# Mutating a minibinder against the Obg domain of Rhodospirillum rubrum GTPase Obg

Target sequence: MKFLDQAKIFVKSGDGGNGCVAFRREKNIEFGGPDGGHGGRGADVIVEAVPNLNTLIDFRYQQHFKAARGRDGSGDNRTGKSGEATIIKVPVGTQIFEDDRKTLIADLSRPGQRVRLAKGGDGGFGNAHYKSSTNQAPRRADPGWPGQEIWVWLRLKLI

Starting binder: DIAEKNRNFGYLKEAHGYVVAYLETGDRRYLREARRYFRKARRYFRRHPEHRRHFRIRYAVYRELQ

Structure prediction before any mutation:
Amino acid sequence: MKFLDQAKIFVKSGDGGNGCVAFRREKNIEFGGPDGGHGGRGADVIVEAVPNLNTLIDFRYQQHFKAARGRDGSGDNRTGKSGEATIIKVPVGTQIFEDDRKTLIADLSRPGQRVRLAKGGDGGFGNAHYKSSTNQAPRRADPGWPGQEIWVWLRLKLI
Amino acid sequence: DIAEKNRNFGYLKEAHGYVVAYLETGDRRYLREARRYFRKARRYFRRHPEHRRHFRIRYAVYRELQ
């Protein structure tokens, strides 16, 4: 057994998708009211304890985990699809610490136990959200919010 | 610097939240709060072109509501 029972990893949850600029098509009207939908939420990064792993060795080969972005919104007020979570599997008995190696984020002591390590970024608002009495046809949509980025230490409890 | 990025995107998110609160309520006091947080974030986004669109797009909406 190796004396190393720790691994440092970088995780980035997904950025939110962009909001859409769109307008309804109306009979005999070039542009109807705004109908751009929101971007989807970026994917979370989740850590899950699994019973069929007993080492952190895989983290020597992959130390960076980046989750999928949310999809952009579209017309007809359609919200973009949220990103599918990225699951990082660790042995049962893995502790997660902040970059300082001292602040405990989670202690994954049971099979199937999960923690959301990084929350995906919110989607951006579509132009339909910005309709107001002073601007009935907004031509703006928000970009998605960035996901979270963190370095963490994984520690596998021995004994 | 991740901490500086997180702090300034936090300010921008506060500003955005107040703009949304105004859009939902019509209460112009929320626009005053939005201005405060836009001012807190402005320098960071001016110095970071790779993130600047996040500020510019949201600030332009705020300006239209003045």

Every structure and effect here is computed, with no laboratory measurement behind it.

## 1. What does p.Arg53Glu do in binder helix 3?

Prediction: Binding is essentially unchanged, and the starting design remains the reference. Arginine and glutamate both only graze target Pro143, which probably explains why reversing the charge matters so little.

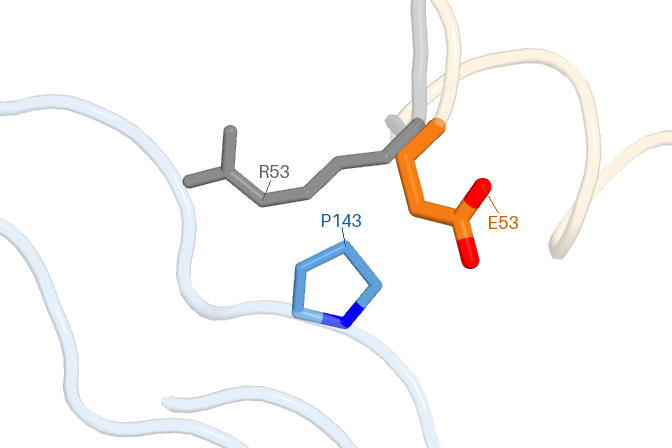
The p.Arg53Glu mutation beside target Pro143, with the old side chain gray, the new one orange and target residues blue. In every panel, a dashed line is a polar contact in that particular model; the text follows the consensus of the predictions, so the two can differ.

## 2. How does p.His54Tyr, also in helix 3, fare?

Prediction: The mutation is predicted to diminish binding and is dropped. Histidine rests against target Pro143, and the larger tyrosine also reaches Pro146. Aromatic rings often pair well with proline, so these contacts do not explain the loss.

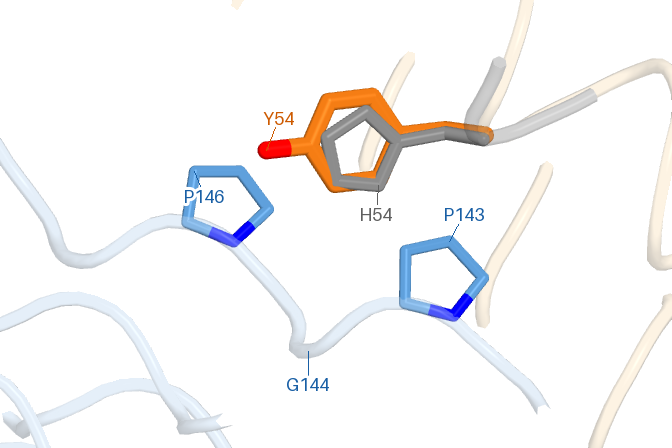
The p.His54Tyr mutation with target Pro143, Gly144 and Pro146.

## 3. What follows from p.Ile2Tyr and p.His16Trp in helix 1?

Prediction: Binding stays about level, so the reference stands. Tyr2 keeps isoleucine's contact with target Glu149 and adds Phe10 and Trp151. Trp16 adds target Tyr130 to histidine's partners, Phe125 and Trp145, while binder Asn6 gains a hydrogen bond to the target's Glu149 backbone. Touching more of the target brings no net benefit here.

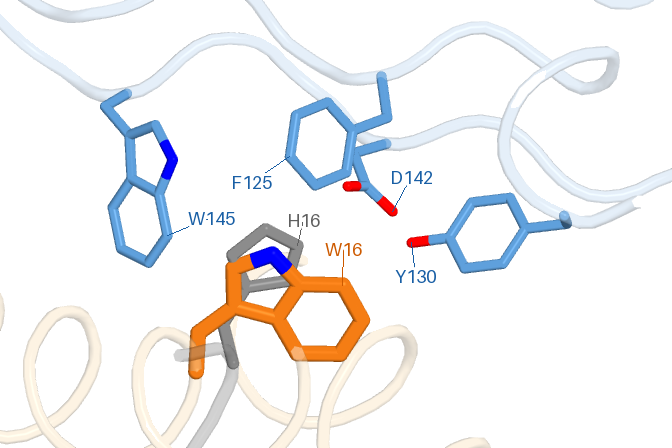
The p.His16Trp mutation with target Phe125, Tyr130, Asp142 and Trp145.

## 4. What happens with p.Arg58Glu in helix 3?

Prediction: Predicted binding is far weaker, and the mutant is discarded. Arginine hydrogen-bonds to the backbone of target Pro143 and lies against that proline and Trp145. Glutamate retains only the Trp145 contact and brings its negative charge near target Asp142. The missing bond and the repulsion probably both contribute.

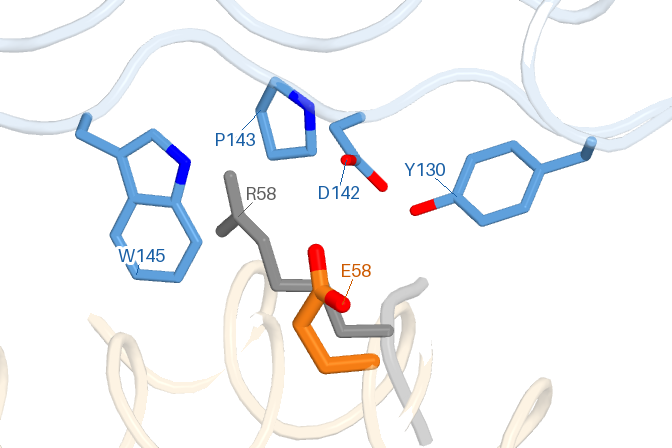
The p.Arg58Glu mutation with target Tyr130, Asp142, Pro143 and Trp145.

## 5. How do p.His54Arg and p.Leu65Tyr act together in helix 3?

Prediction: The pair is predicted to diminish binding sharply, leaving no reliable model of the complex. In the reference, which is retained, His54 sits on target Pro143 and Leu65 has no consistent partner. A flexible, charged arginine may suit the proline poorly, but the two mutations cannot be separated.

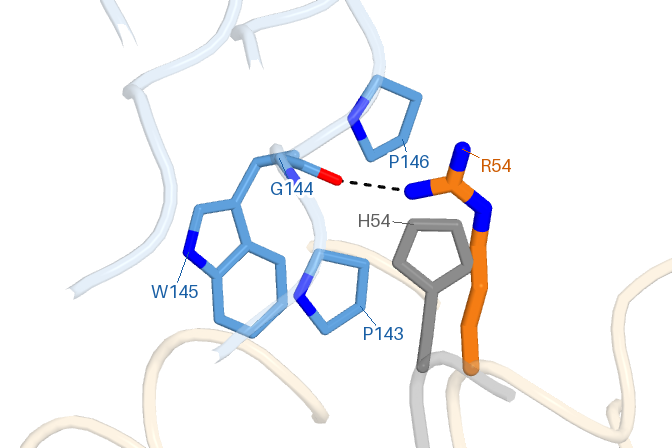
The p.His54Arg mutation with target Pro143, Gly144, Trp145 and Pro146.

## 6. What about p.Phe9Arg in helix 1 with p.Leu65Tyr in helix 3?

Prediction: Predicted binding is much weaker, the binder's placement is uncertain, and neither mutation is kept. Phe9 normally covers target Trp145 and Pro146, a nonpolar patch suited to its ring. Putting a charge there could be costly, although Tyr65 may share responsibility.

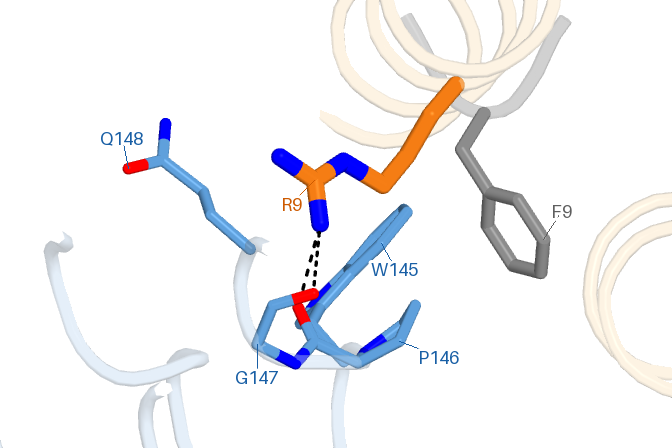
The p.Phe9Arg mutation with target Trp145, Pro146, Gly147 and Gln148.

## 7. What is the effect of p.Ala60Glu and p.Glu64Trp in helix 3?

Prediction: This mutant has weaker predicted binding and is set aside. Glu64 forms a salt bridge with target Arg140, whereas tryptophan leans on target Asn135 instead. Ala60 skims Arg140, but Glu60 finds no stable contact. Leaving that arginine without an acidic partner is a plausible cause.

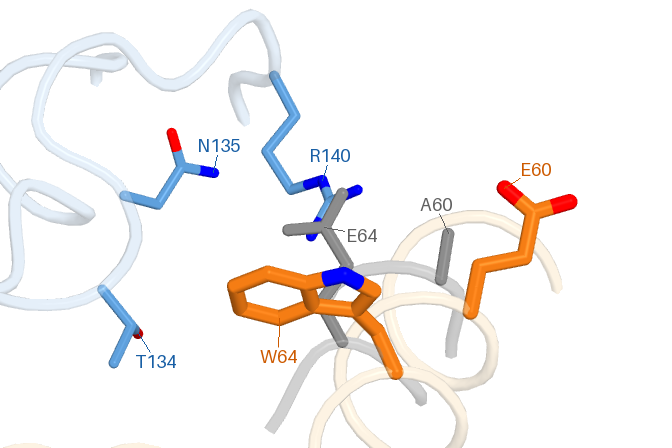
The p.Glu64Trp and p.Ala60Glu mutations with target Thr134, Asn135 and Arg140.

## 8. What comes of p.Val61Gln and p.Leu65Tyr in helix 3?

Prediction: Binding hardly shifts, and the reference stays. Glutamine lies against target Tyr130 and Arg140 as valine does, and Tyr65 only brushes Tyr130. Since Tyr65 is tolerated here, the arginines become the likelier culprits in mutants 5 and 6.

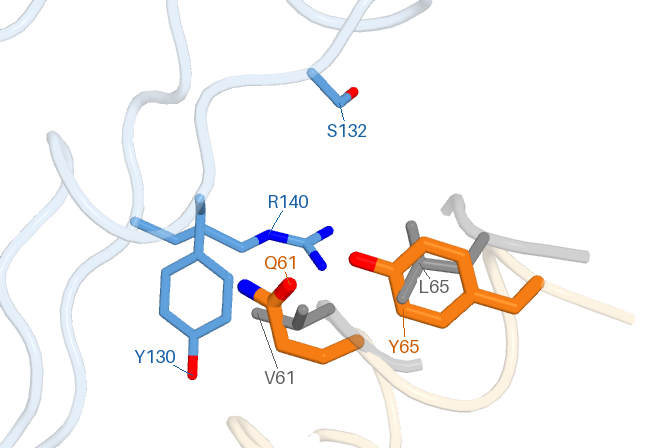
The p.Val61Gln and p.Leu65Tyr mutations with target Tyr130, Ser132 and Arg140.

## 9. How does helix 3 respond to p.Ala60Glu with p.Val61Ile?

Prediction: The pair is predicted to boost binding, and this mutant becomes the reference. Unlike alanine, Glu60 presses against target Arg140 and forms a salt bridge with it. Ile61 keeps valine's contacts with target Tyr130 and Arg140, and its extra carbon may fill the space better. Either mutation could be responsible.

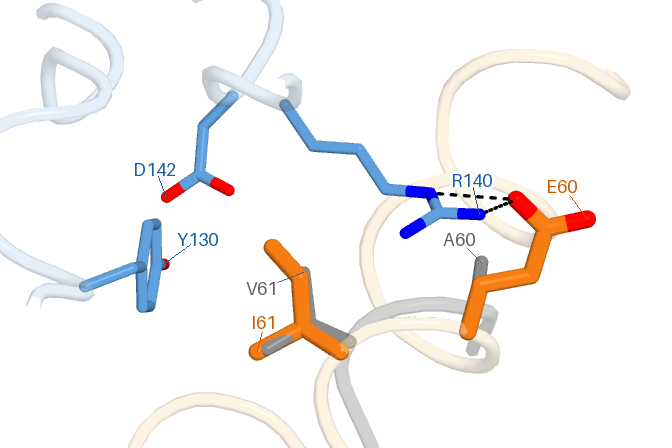
The p.Val61Ile and p.Ala60Glu mutations with target Tyr130, Arg140 and Asp142.

## 10. What do p.Lys13Met in helix 1 and p.Ile57Arg in helix 3 do?

Prediction: Predicted binding falls steeply, with no dependable docked structure, so both are dropped. Lys13 lies along target Trp145 and forms a salt bridge with Asp122, which neutral methionine cannot reproduce. Ile57 gives target Pro143 a nonpolar partner, a role arginine may fill badly.

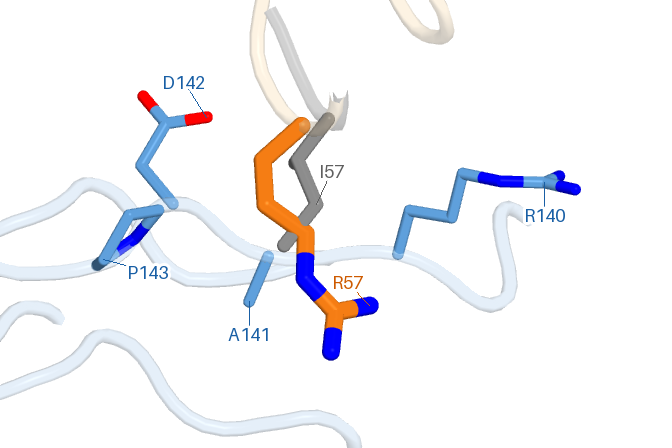
The p.Ile57Arg mutation with target Arg140, Ala141, Asp142 and Pro143.

## 11. How do p.Leu12Ile in helix 1 and p.His54Ile in helix 3 fare?

Prediction: Far weaker binding is predicted, without a trustworthy arrangement of the chains, and the reference holds. Leu12 ordinarily meets target Trp145, and His54 meets target Pro143. Isoleucine branches close to the backbone, so it may be the wrong shape at either site despite being hydrophobic.

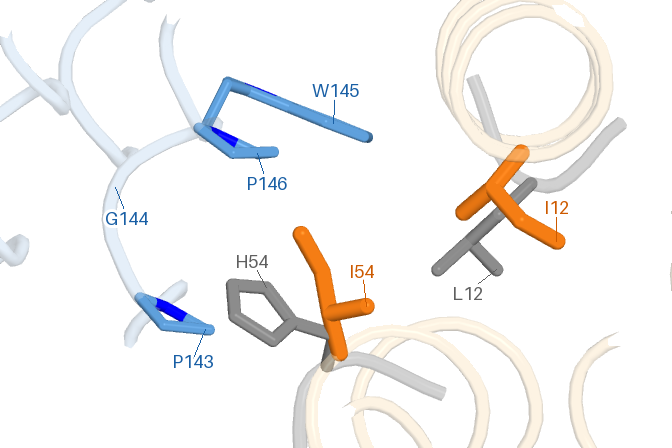
The p.His54Ile and p.Leu12Ile mutations with target Pro143, Gly144, Trp145 and Pro146.

## 12. What results from p.Gly26Tyr in a binder loop and p.Glu64Asp in helix 3?

Prediction: Predicted binding is stronger, and both mutations enter the reference. Gly26 has no regular partner, while tyrosine lightly touches target Ser132 and Ser133. The shorter Asp64 preserves the salt bridge to target Arg140 but loses the hydrogen bond that Glu64 makes to target Asn135 in the outgoing reference. These small changes do not clearly account for the gain.

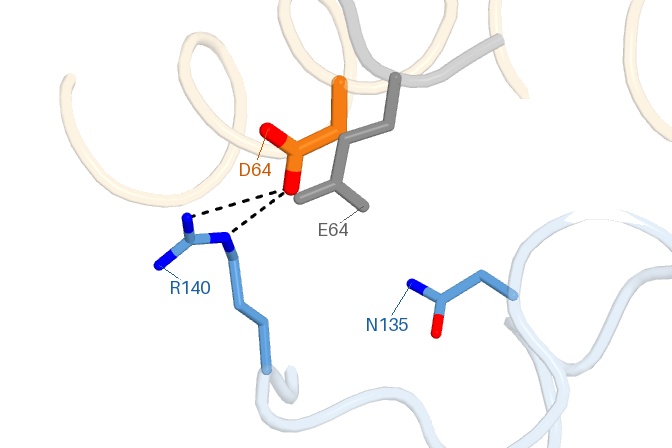
The p.Glu64Asp mutation with target Asn135 and Arg140.

## 13. What happens with p.Leu12Lys in helix 1 and p.Glu60Asn in helix 3?

Prediction: The combination is predicted to diminish binding severely, yields no credible complex, and is dropped. Lysine puts a charge where leucine contacts target Trp145, and asparagine removes the charge that pairs Glu60 with target Arg140. Either could contribute.

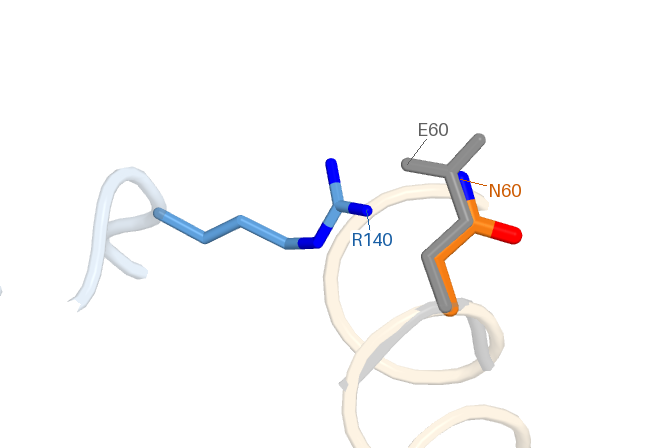
The p.Glu60Asn mutation near target Arg140, with the mutant superimposed on the reference's pose.

## 14. What about p.Tyr18Leu in helix 1 with p.Glu60Arg in helix 3?

Prediction: Binding is roughly the same, and the reference is retained. Neither residue at binder position 18 engages the target steadily. Arg60 still lies against target Arg140, but like charges replace the salt bridge, while binder Arg58 gains contact with target Asp142. The Glu60 bridge thus seems dispensable, which points suspicion toward Lys12 in mutant 13.

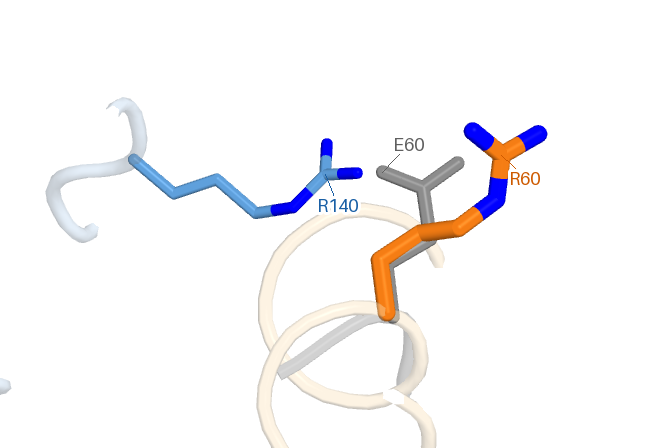
The p.Glu60Arg mutation with target Arg140.

## 15. What do p.Arg53Ser and p.Arg58Lys do in helix 3?

Prediction: Predicted binding is greatly weakened, no convincing pose emerges, and neither is adopted. Arg53 only skims target Asn18 and Pro143, and it tolerates glutamate in mutant 1, making Lys58 the likelier cause. Lysine keeps the charge but lacks arginine's flat guanidinium group, which may be needed to bond to the target's Pro143 backbone while resting on Trp145.

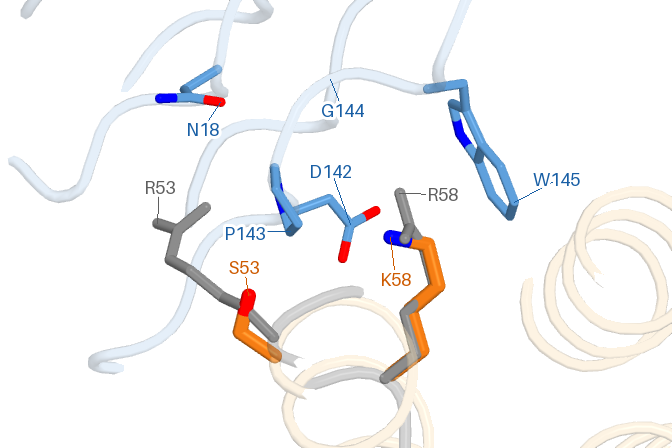
The p.Arg58Lys and p.Arg53Ser mutations with target Asn18, Asp142, Pro143, Gly144 and Trp145.

## 16. How does p.His16Leu in helix 1 fare?

Prediction: This mutation is predicted to boost binding and joins the reference. Histidine contacts target Phe125 and Trp145, whereas leucine contacts Phe125 and Tyr130. Binder Tyr26 also gains a hydrogen bond to the target's Ser133 backbone. A compact, nonpolar side chain may sit better among these rings and let the binder settle.

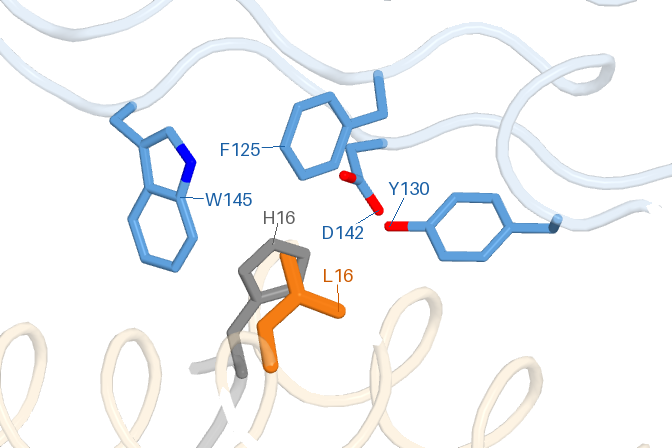
The p.His16Leu mutation with target Phe125, Tyr130, Asp142 and Trp145.

## 17. What does p.Leu16Phe do at the same site?

Prediction: Predicted binding is weaker, so leucine stays. Phenylalanine adds target Asp142 and Trp145 to leucine's partners, Phe125 and Tyr130, but binder Tyr26 loses its bond to target Ser133. The ring may shift the binder slightly. As with tryptophan in mutant 3, extra bulk shows no advantage.

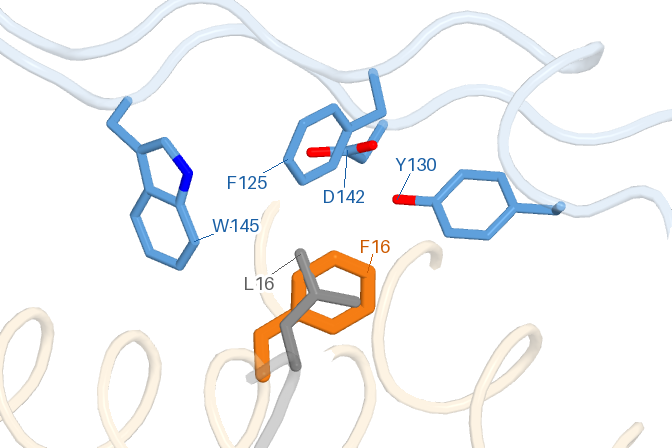
The p.Leu16Phe mutation with target Phe125, Tyr130, Asp142 and Trp145.

## Which design comes out best?

Mutant 16 does, carrying p.His16Leu, p.Gly26Tyr, p.Ala60Glu, p.Val61Ile and p.Glu64Asp. Its predicted binding is far stronger than the starting design's, and its interface is modelled with confidence.

Final binder: DIAEKNRNFGYLKEALGYVVAYLETYDRRYLREARRYFRKARRYFRRHPEHRRHFRIRYEIYRDLQ

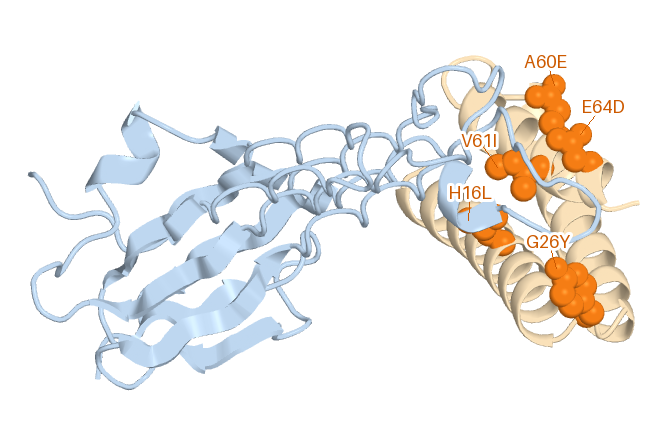
The whole final complex, with the target pale blue, the binder pale orange and side chains that differ from the start shown as orange spheres.

## What does this target want from a binder?

The predictions favor nonpolar cover for the target's exposed rings. Binder Phe9 and Leu12 lie on target Trp145, while Leu16, Val20, Leu23 and Ile61 cover target Phe125 and Tyr130. At position 16, leucine does better than histidine or phenylalanine. Target Pro143 is held by binder His54 and Ile57, and every mutant replacing either fares worse.

Among polar contacts, the clearest preference is for binder Arg58, bonded to the target's Pro143 backbone. The favored design also pairs binder Lys13 with target Asp122, Tyr26 with the target's Ser133 backbone, and Asp64 and Glu60 with target Arg140, although Glu60 appears replaceable.

The predictions argue against an acid at binder position 58 and, less directly because those mutations come in pairs, against lysine there, positive charges at 9, 12, 54 or 57, and losing the acid at 64. Larger side chains that merely touch more of the target are not reliably favored.